Mutating a minibinder against the bacterial UPF0225 protein CVT68_02440

The surface that the binder covered on the bacterial UPF0225 protein CVT68_02440 combined strands, bearing aromatic, aliphatic and acidic side chains, with a long loop that offered both nonpolar patches and backbone hydrogen bonds.

Target sequence: MTTLPCPCGSGMGYARCCRPSVRGYATAATAEALMRSRYTAYVRRDAEYLLRTWHPSTAPDSVDVDDAVWLGLEVLATDAGGADDATGSVTFVARYQLPGGALEELRETSRFVREQGEWLYLYGDVD

Starting binder, 79 residues: NQNPYFNYLRKSFAHAARQGSPEARRRAEEAWRAMLRYAESFRNREIRLFLLRAALEDFERYGMEEGAREARRLLRKYQ

Predicted complex (target, then binder):
């Protein structure tokens, strides 16, 4: 087995899932694809990709991708966010490990807009 | 409401703040400083104030007086 599974949990290999977006070869076609690629960027500690895909009206000056240990992602639902939509949302659960080993999870609905043909992250609501 | 990384920091802070060891105290301080630094990194005023208020609420809940004082100072600075 020579295929590295994508950290985003899509069931695809990284090279055919998130890598083209993260490496800059392609832009995400849907809000879900962008959300998965941004999760993969957190796993890979790729602050530049996170900032590049963040809408400028809501972006921080920098992203601190400290020693968080991300353990998995499950997409629960999407609303709009297709190739022809201007906006979209993705509801997901992400699991992570705190310092000291405690396991936690986060449920969020992330919101996205498409501008000039590219999907950008706006903000998320955490349950 | 919060973004995923800020939520991670909040949970890290709360977990450490419940513990009484010197190591946990250091981790709680690292976490609350990171929360305030991250909030300050947002130029958008409403986002920055929202994150600072969330941080202050947490610091008061867990009795982190230094963090709470700094959060209040930043809220006054950016209001």
């Amino acid at each position: 087995m020579t295929t590295l599974p994508c950290p985003c949990g899509s069931g695809m290999g990284y090279a055919r899932c998130c890598r083209p977006s993260v490496r800059g070869y392609a832009t995400a076609a849907t809000a879900e694809a962008l959300m998965r690629s941004r999760y993969t960027a957190y796993v890979r500690r790729d602050a530049e990709y996170l900032l590049r895909t963040w809408h400028p009206s809501t972006a921080p000056d920098s992203v601190d991708v400290d020693d968080a240990v991300w353990l998995g992602l499950e997409v629960l639902a999407t609303d709009a966010g297709g190739a022809d939509d201007a906006t979209g949302s993705v509801t997901f659960v992400a699991r992570y490990q705190l310092p000291g080993g405690a396991l936690e999870e986060l449920r969020e609905t992330s919101r996205f807009v498409r501008e000039q043909g590219e999907w950008l992250y706006l903000y998320g609501d955490v349950d | 409401n919060q973004n995923p990384y800020f939520n991670y920091l909040r949970k890290s802070f709360a977990h450490a703040a419940r513990q009484g060891s010197p190591e946990a105290r250091r981790r709680a301080e690292e976490a609350w400083r990171a929360m305030l630094r991250y909030a300050e990194s947002f130029r958008n005023r409403e986002i920055r104030l929202f994150l600072l208020r969330a941080a202050l609420e947490d610091f008061e809940r867990y009795g982190m007086e230094e963090g709470a004082r700094e959060a209040r100072r930043l809220l006054r600075k950016y209001q």

The binder's first helix lay across the strands, while the end of its second helix and the following loop met the target's long loop. None of these binders was made or assayed, so all structures and outcomes are computed. Each round was compared with the parent, the best design up to that point.

1. The S41->T variant was predicted to bind on par with the parent. At the end of binder helix 2, both serine and threonine formed a backbone-to-backbone hydrogen bond with target D61. That bond did not involve the side chain, which probably explained the tolerance. S41 was retained.

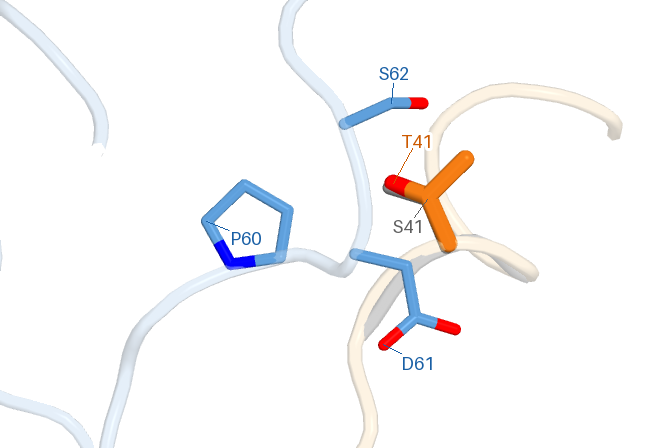
S41->T near target P60, D61 and S62, with the old side chain in gray, the new one in orange and target residues in blue. Each close-up shows one of several predicted models, with close polar atoms joined by dashes; only those that persist from model to model count as bonds in the text.

2. Carrying R27->E, the binder formed a weaker modelled interaction than the parent. The arginine in helix 2 had rested against target P99, whereas the variant could not be placed reliably. Glutamate may have been too short to replace that contact, or poorly suited to an acidic target. The mutation was dropped.

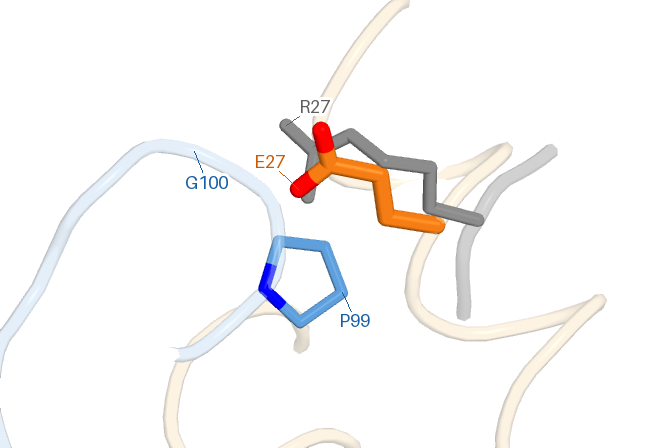
R27->E beside target P99 and G100.

3. For predicted binding, Y8->S was severely detrimental. The tyrosine in helix 1 had nestled among target A68, Y96, L98 and P99, and with serine no dependable binding arrangement emerged. A small polar side chain presumably could not fill the nonpolar space that the ring had occupied. Y8 stayed.

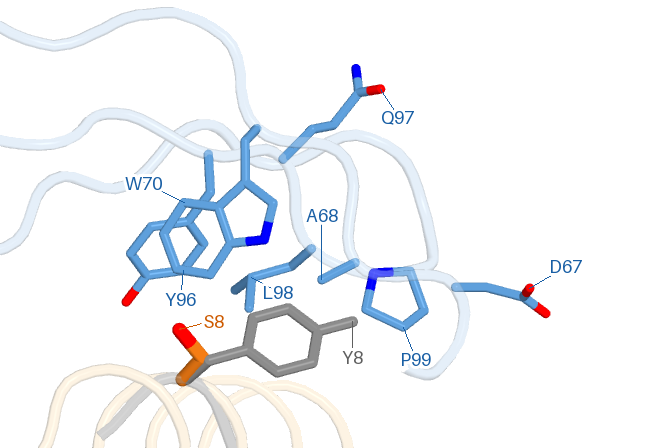
Y8->S, with the variant laid onto the parent's pose, among target A68, W70, Y96, L98 and P99.

4. In silico, N1->S raised affinity for the target. The binder's terminal asparagine had only grazed target G124 and D125, whereas serine used its backbone to hydrogen-bond with target Y121 and the backbone of G124. The smaller residue may have let the terminus settle closer to the strand. Binder P4 also exchanged contact with target E108 for Y42, and binder Y5 lost its hydrogen bond to the backbone of target D64. This variant became the parent.

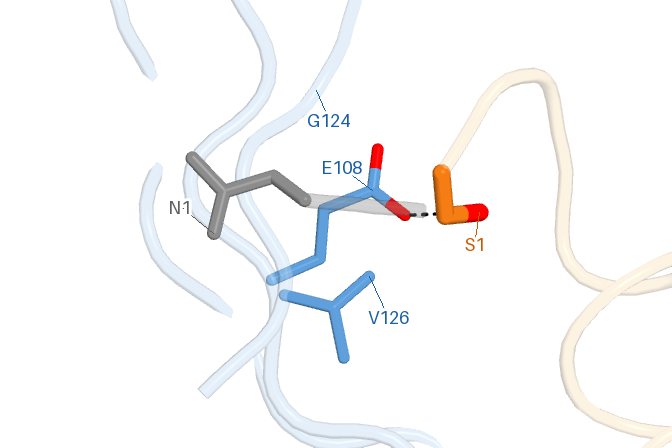
N1->S, with the old binder laid onto the new pose, near target E108, G124 and V126.

5. For the F42->Y variant, computed affinity declined sharply. The phenylalanine, in the loop after binder helix 2, had lain against target W54, A59 and P60, but the variant's placement was uncertain. Tyrosine adds only a hydroxyl, suggesting that this nonpolar site lacked either room or a hydrogen-bond partner for it. F42 was kept.

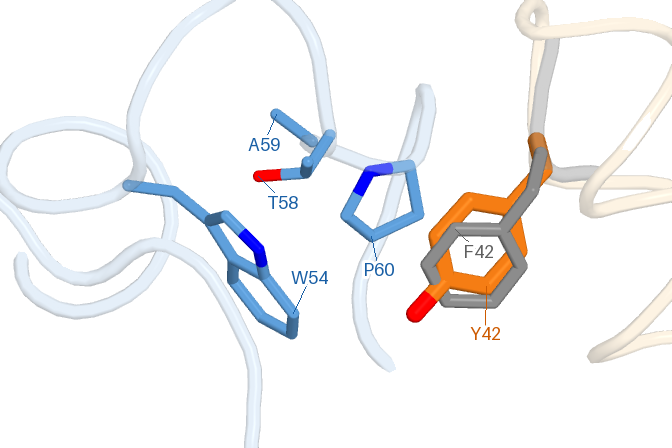
F42->Y with target W54, T58, A59 and P60.

6. The H15->F variant was expected to bind more weakly than the parent. Either ring, projecting from helix 1, touched target L98 and A102, so the contacts did not explain the loss. Greater hydrophobicity brought no benefit here despite the nonpolar neighbors, and histidine remained.

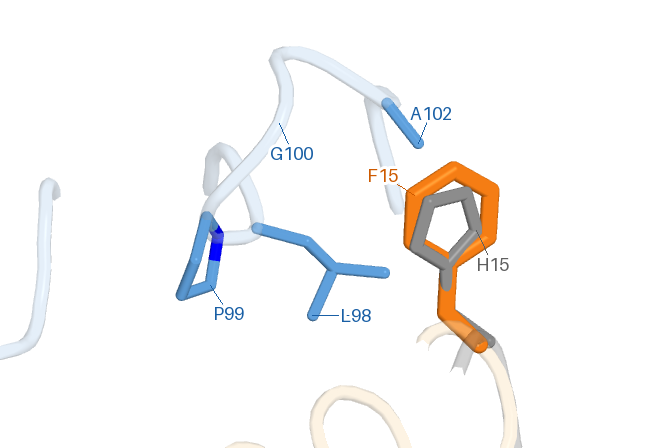
H15->F next to target L98, P99, G100 and A102.

7. With S1->D, the binder's predicted interaction was weaker than the parent's. The terminal hydrogen bonds to target Y121 and G124 disappeared, and the new carboxylate sat close to target D125, where repulsion was likely. Binder Q2 regained contact with target V126, binder Y5 recovered its bond to the D64 backbone, and binder P4 traded target W70 for E108. These shifts apparently did not compensate, and S1 was retained.

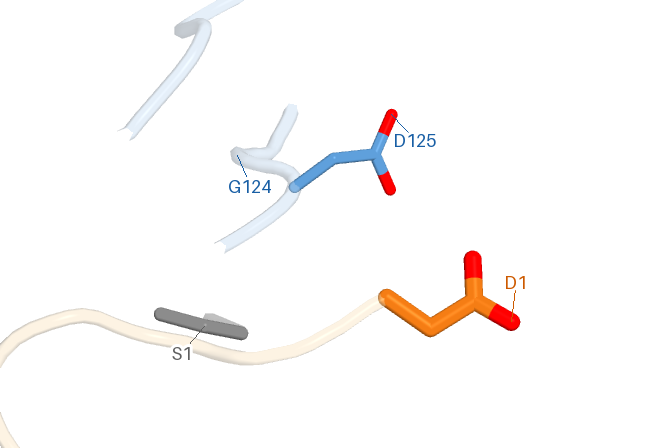
S1->D, with the old binder laid onto the new pose, beside target G124 and D125.

8. As far as modelled binding went, Y38->N was neutral. The tyrosine in helix 2 had only brushed target W54, P60 and S62. Asparagine hydrogen-bonded to target S57, but the binder also adopted a different pose, so this bond could not be read as a simple addition to the old interface. The parent was unchanged.

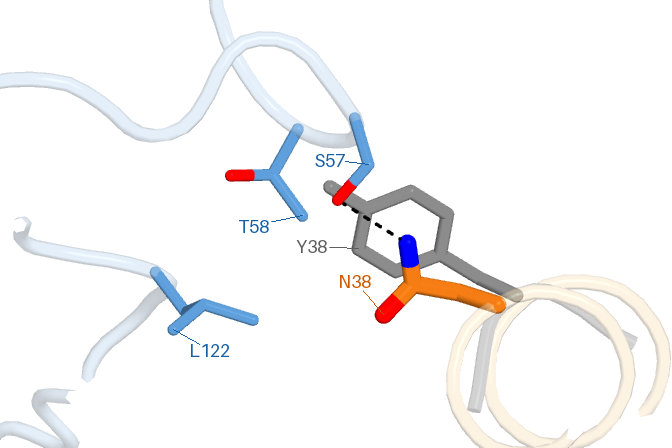
Y38->N, with the old binder laid onto the new pose, near target S57, T58 and L122.

9. In silico, N3->L together with S12->I greatly lowered affinity. In the binder's opening loop N3 had contacted target W54, while S12 in helix 1 had scarcely reached target L98. The double mutant had no reliable placement. Both mutations replaced polar residues with bulkier nonpolar ones, but their effects could not be separated, and neither was kept.

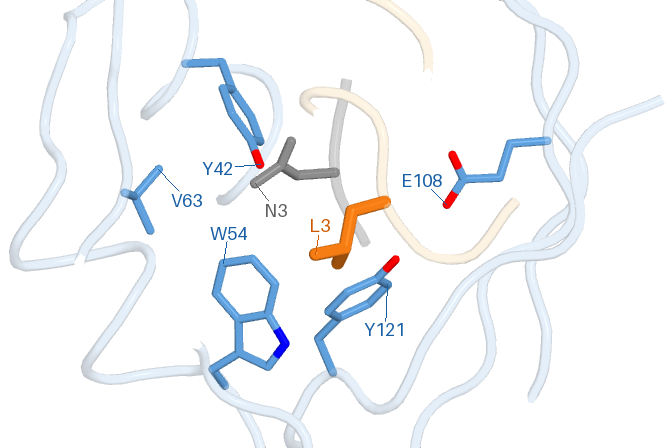
N3->L among target Y42, W54, V63, E108 and Y121.

10. For the P4->M variant, predicted affinity improved. Proline, at the start of helix 1, had touched target Y42, W70 and L106. Methionine preserved those contacts and also reached target Y39 and F92, suggesting that its long, flexible side chain filled an aromatic pocket more completely. Binder Y5 regained its hydrogen bond to the backbone of target D64, while binder K11 lost contact with target E104. M4 was carried forward.

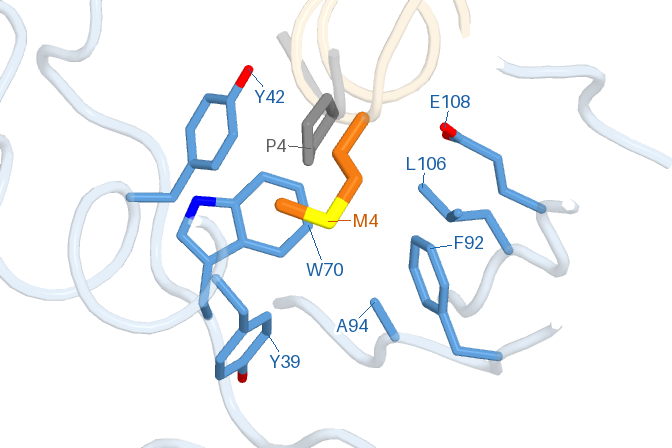
P4->M among target Y39, Y42, W70, F92 and L106.

11. The variant combining N7->V and L51->N was predicted to bind more strongly than the parent. In helix 1, valine gave up asparagine's hydrogen bond to target Y96 but stayed against L106 and V126, plausible partners for a nonpolar side chain. Binder N3 gained a hydrogen bond to target Y42. Position 51 in helix 3 made no lasting target contact before or after, although an indirect effect remained possible. Neither mutation could be credited alone, and both entered the parent.

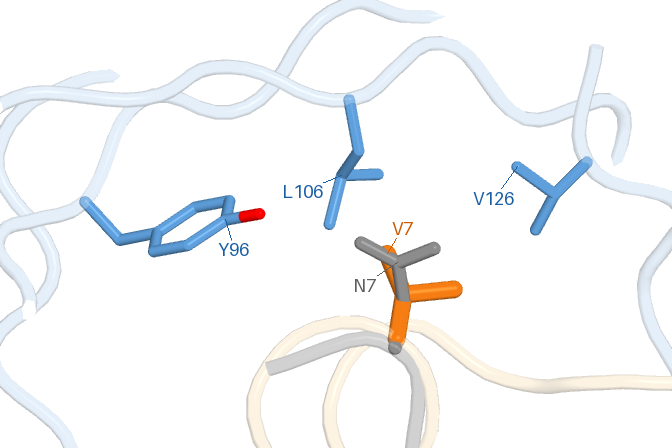
N7->V with target Y96, L106 and V126.

12. Carrying M64->A, the binder formed a modelled interaction that roughly matched the parent's. Neither residue at this binder loop position engaged the target consistently, which probably explained why shortening the side chain mattered little. The mutation was not adopted.

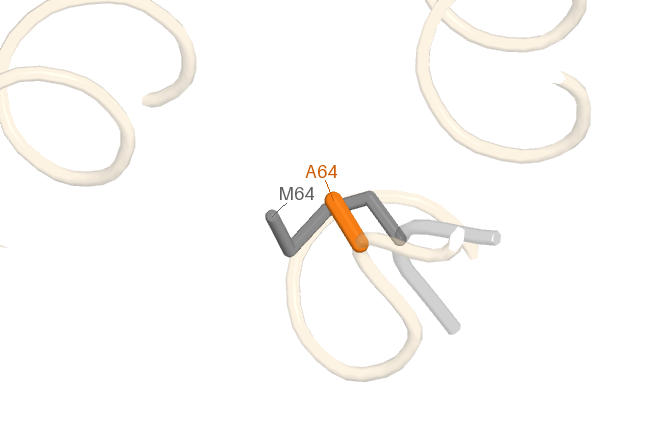
M64->A, with no target residue close enough to be drawn.

13. For computed binding, N3->F was highly detrimental. The binder's loop asparagine had hydrogen-bonded to target Y42, and the variant found no convincing position on the target. A phenyl ring cannot make that bond and may have crowded the site. This agreed with round 9, although leucine had not been tried alone there. N3 stayed.

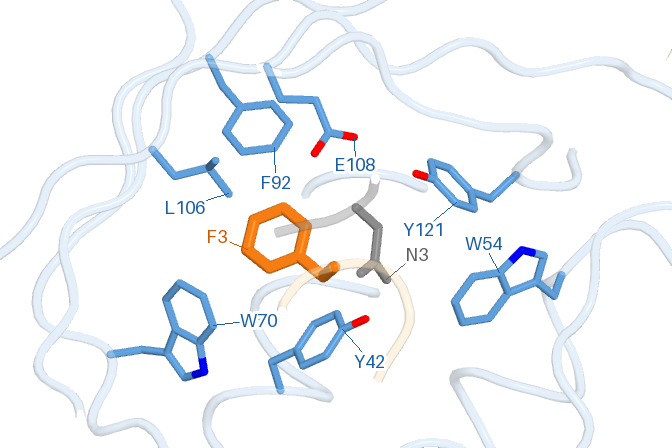
N3->F surrounded by target Y42, W54, W70, F92, E108 and Y121.

14. In silico, R37->K with R43->K left affinity essentially unaltered. In helix 2, R37 had by now only marginal contact with target D64, whereas K37 formed a salt bridge with it. In the following binder loop, K43 still touched target D61 but lacked arginine's salt bridge. The gain and loss may have offset each other, or both may have mattered little. Both arginines were retained.

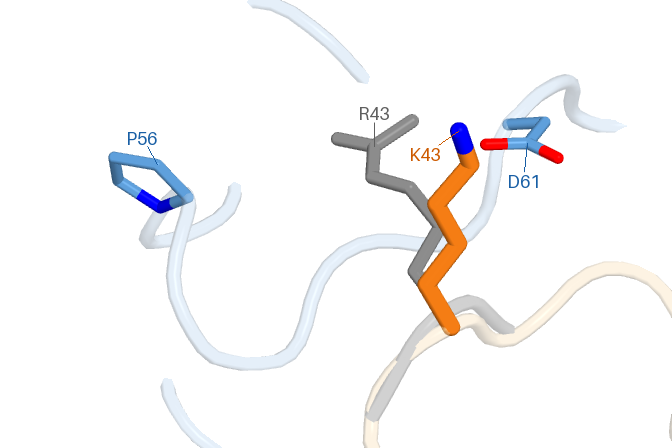
R43->K near target P56 and D61.

15. For the K11->E variant, predicted affinity fell steeply. The lysine in helix 1 had leaned on target Y96, and the variant could not be positioned with confidence. Target E104, which had formed a salt bridge with K11 in the starting design, may have repelled the glutamate. The shorter side chain may also have covered Y96 less well. K11 was kept.

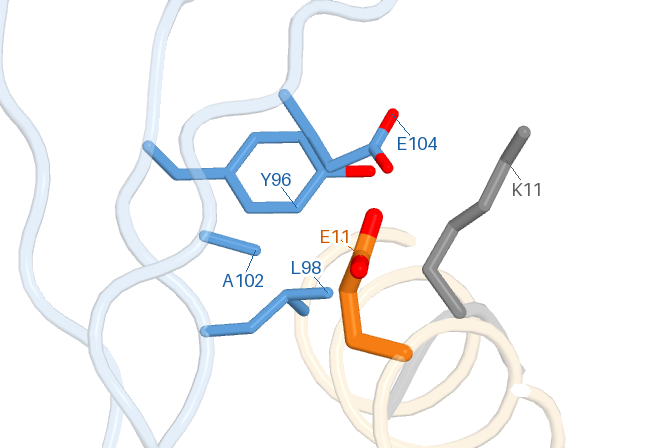
K11->E, with the variant laid onto the parent's pose, near target Y96, L98, A102 and E104.

16. The variant with K11->L and I47->T was expected to bind far more weakly than the parent. The binder took a different pose, with position 11 moving from target Y96 to A68, L98 and P99. Position 47 in helix 3 left target T58 to touch V126 and hydrogen-bond with its backbone. These new contacts apparently made a poor substitute for the old arrangement, but the loss could not be assigned to either mutation. Neither was kept.

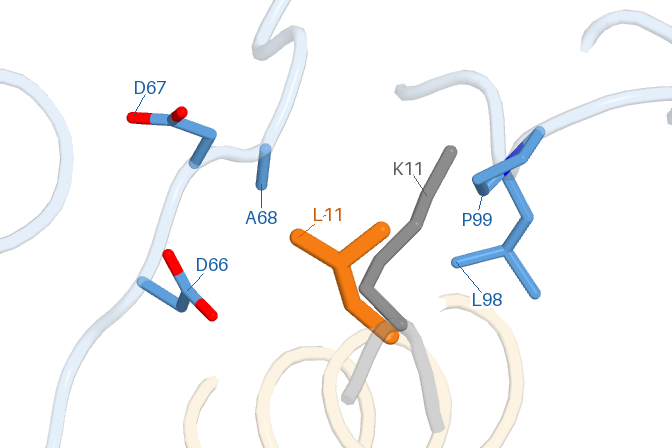
K11->L, with the old binder laid onto the new pose, near target D66, D67, A68, L98 and P99.

The best design overall came from round 11 and carried N1->S, P4->M, N7->V and L51->N. Its predicted binding was far better than that of the starting design, and its interface was modelled with confidence.

Final sequence: SQNMYFVYLRKSFAHAARQGSPEARRRAEEAWRAMLRYAESFRNREIRLFNLRAALEDFERYGMEEGAREARRLLRKYQ

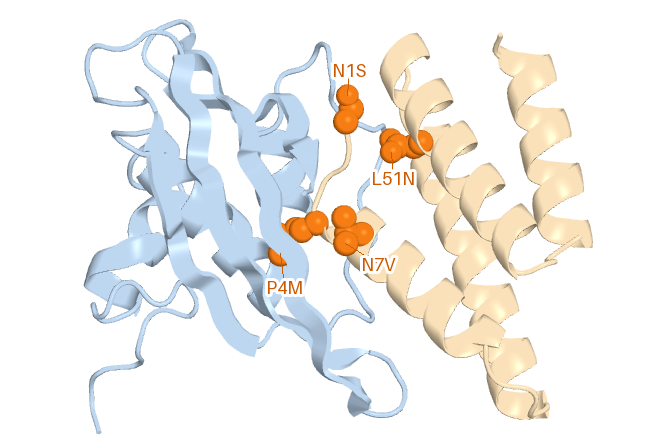
The whole final complex, with the target in pale blue, the binder in pale orange and side chains that differ from the start as orange spheres.

Against this target, the predictions favored nonpolar anchors in two regions. On binder helix 1, these were a long, flexible methionine at position 4 for the pocket of target Y39, Y42, W70, F92 and L106, and a large aromatic residue at position 8 against target A68, W70, Y96, L98 and P99. Valine at position 7 suited target L106 and V126, though its benefit was seen only alongside L51->N. In the other region, binder position 42 favored a phenyl ring without a hydroxyl against target W54, T58, A59 and P60.

Around these anchors, the models preferred a small, uncharged serine at binder position 1, asparagine at 3 to bond with target Y42, lysine at 11, histidine at 15 and arginine at 27. In the final complex, binder S1 lay against target Y123, and binder Q2 supplied the backbone bond to target G124. Binder positions 38, 41 and 64 tolerated the mutations tried, as did 37 and 43 together. The predictions argued against acidic residues at binder positions 1, 11 and 27, a small polar residue at 8, tyrosine at 42, and phenylalanine at 3 or 15.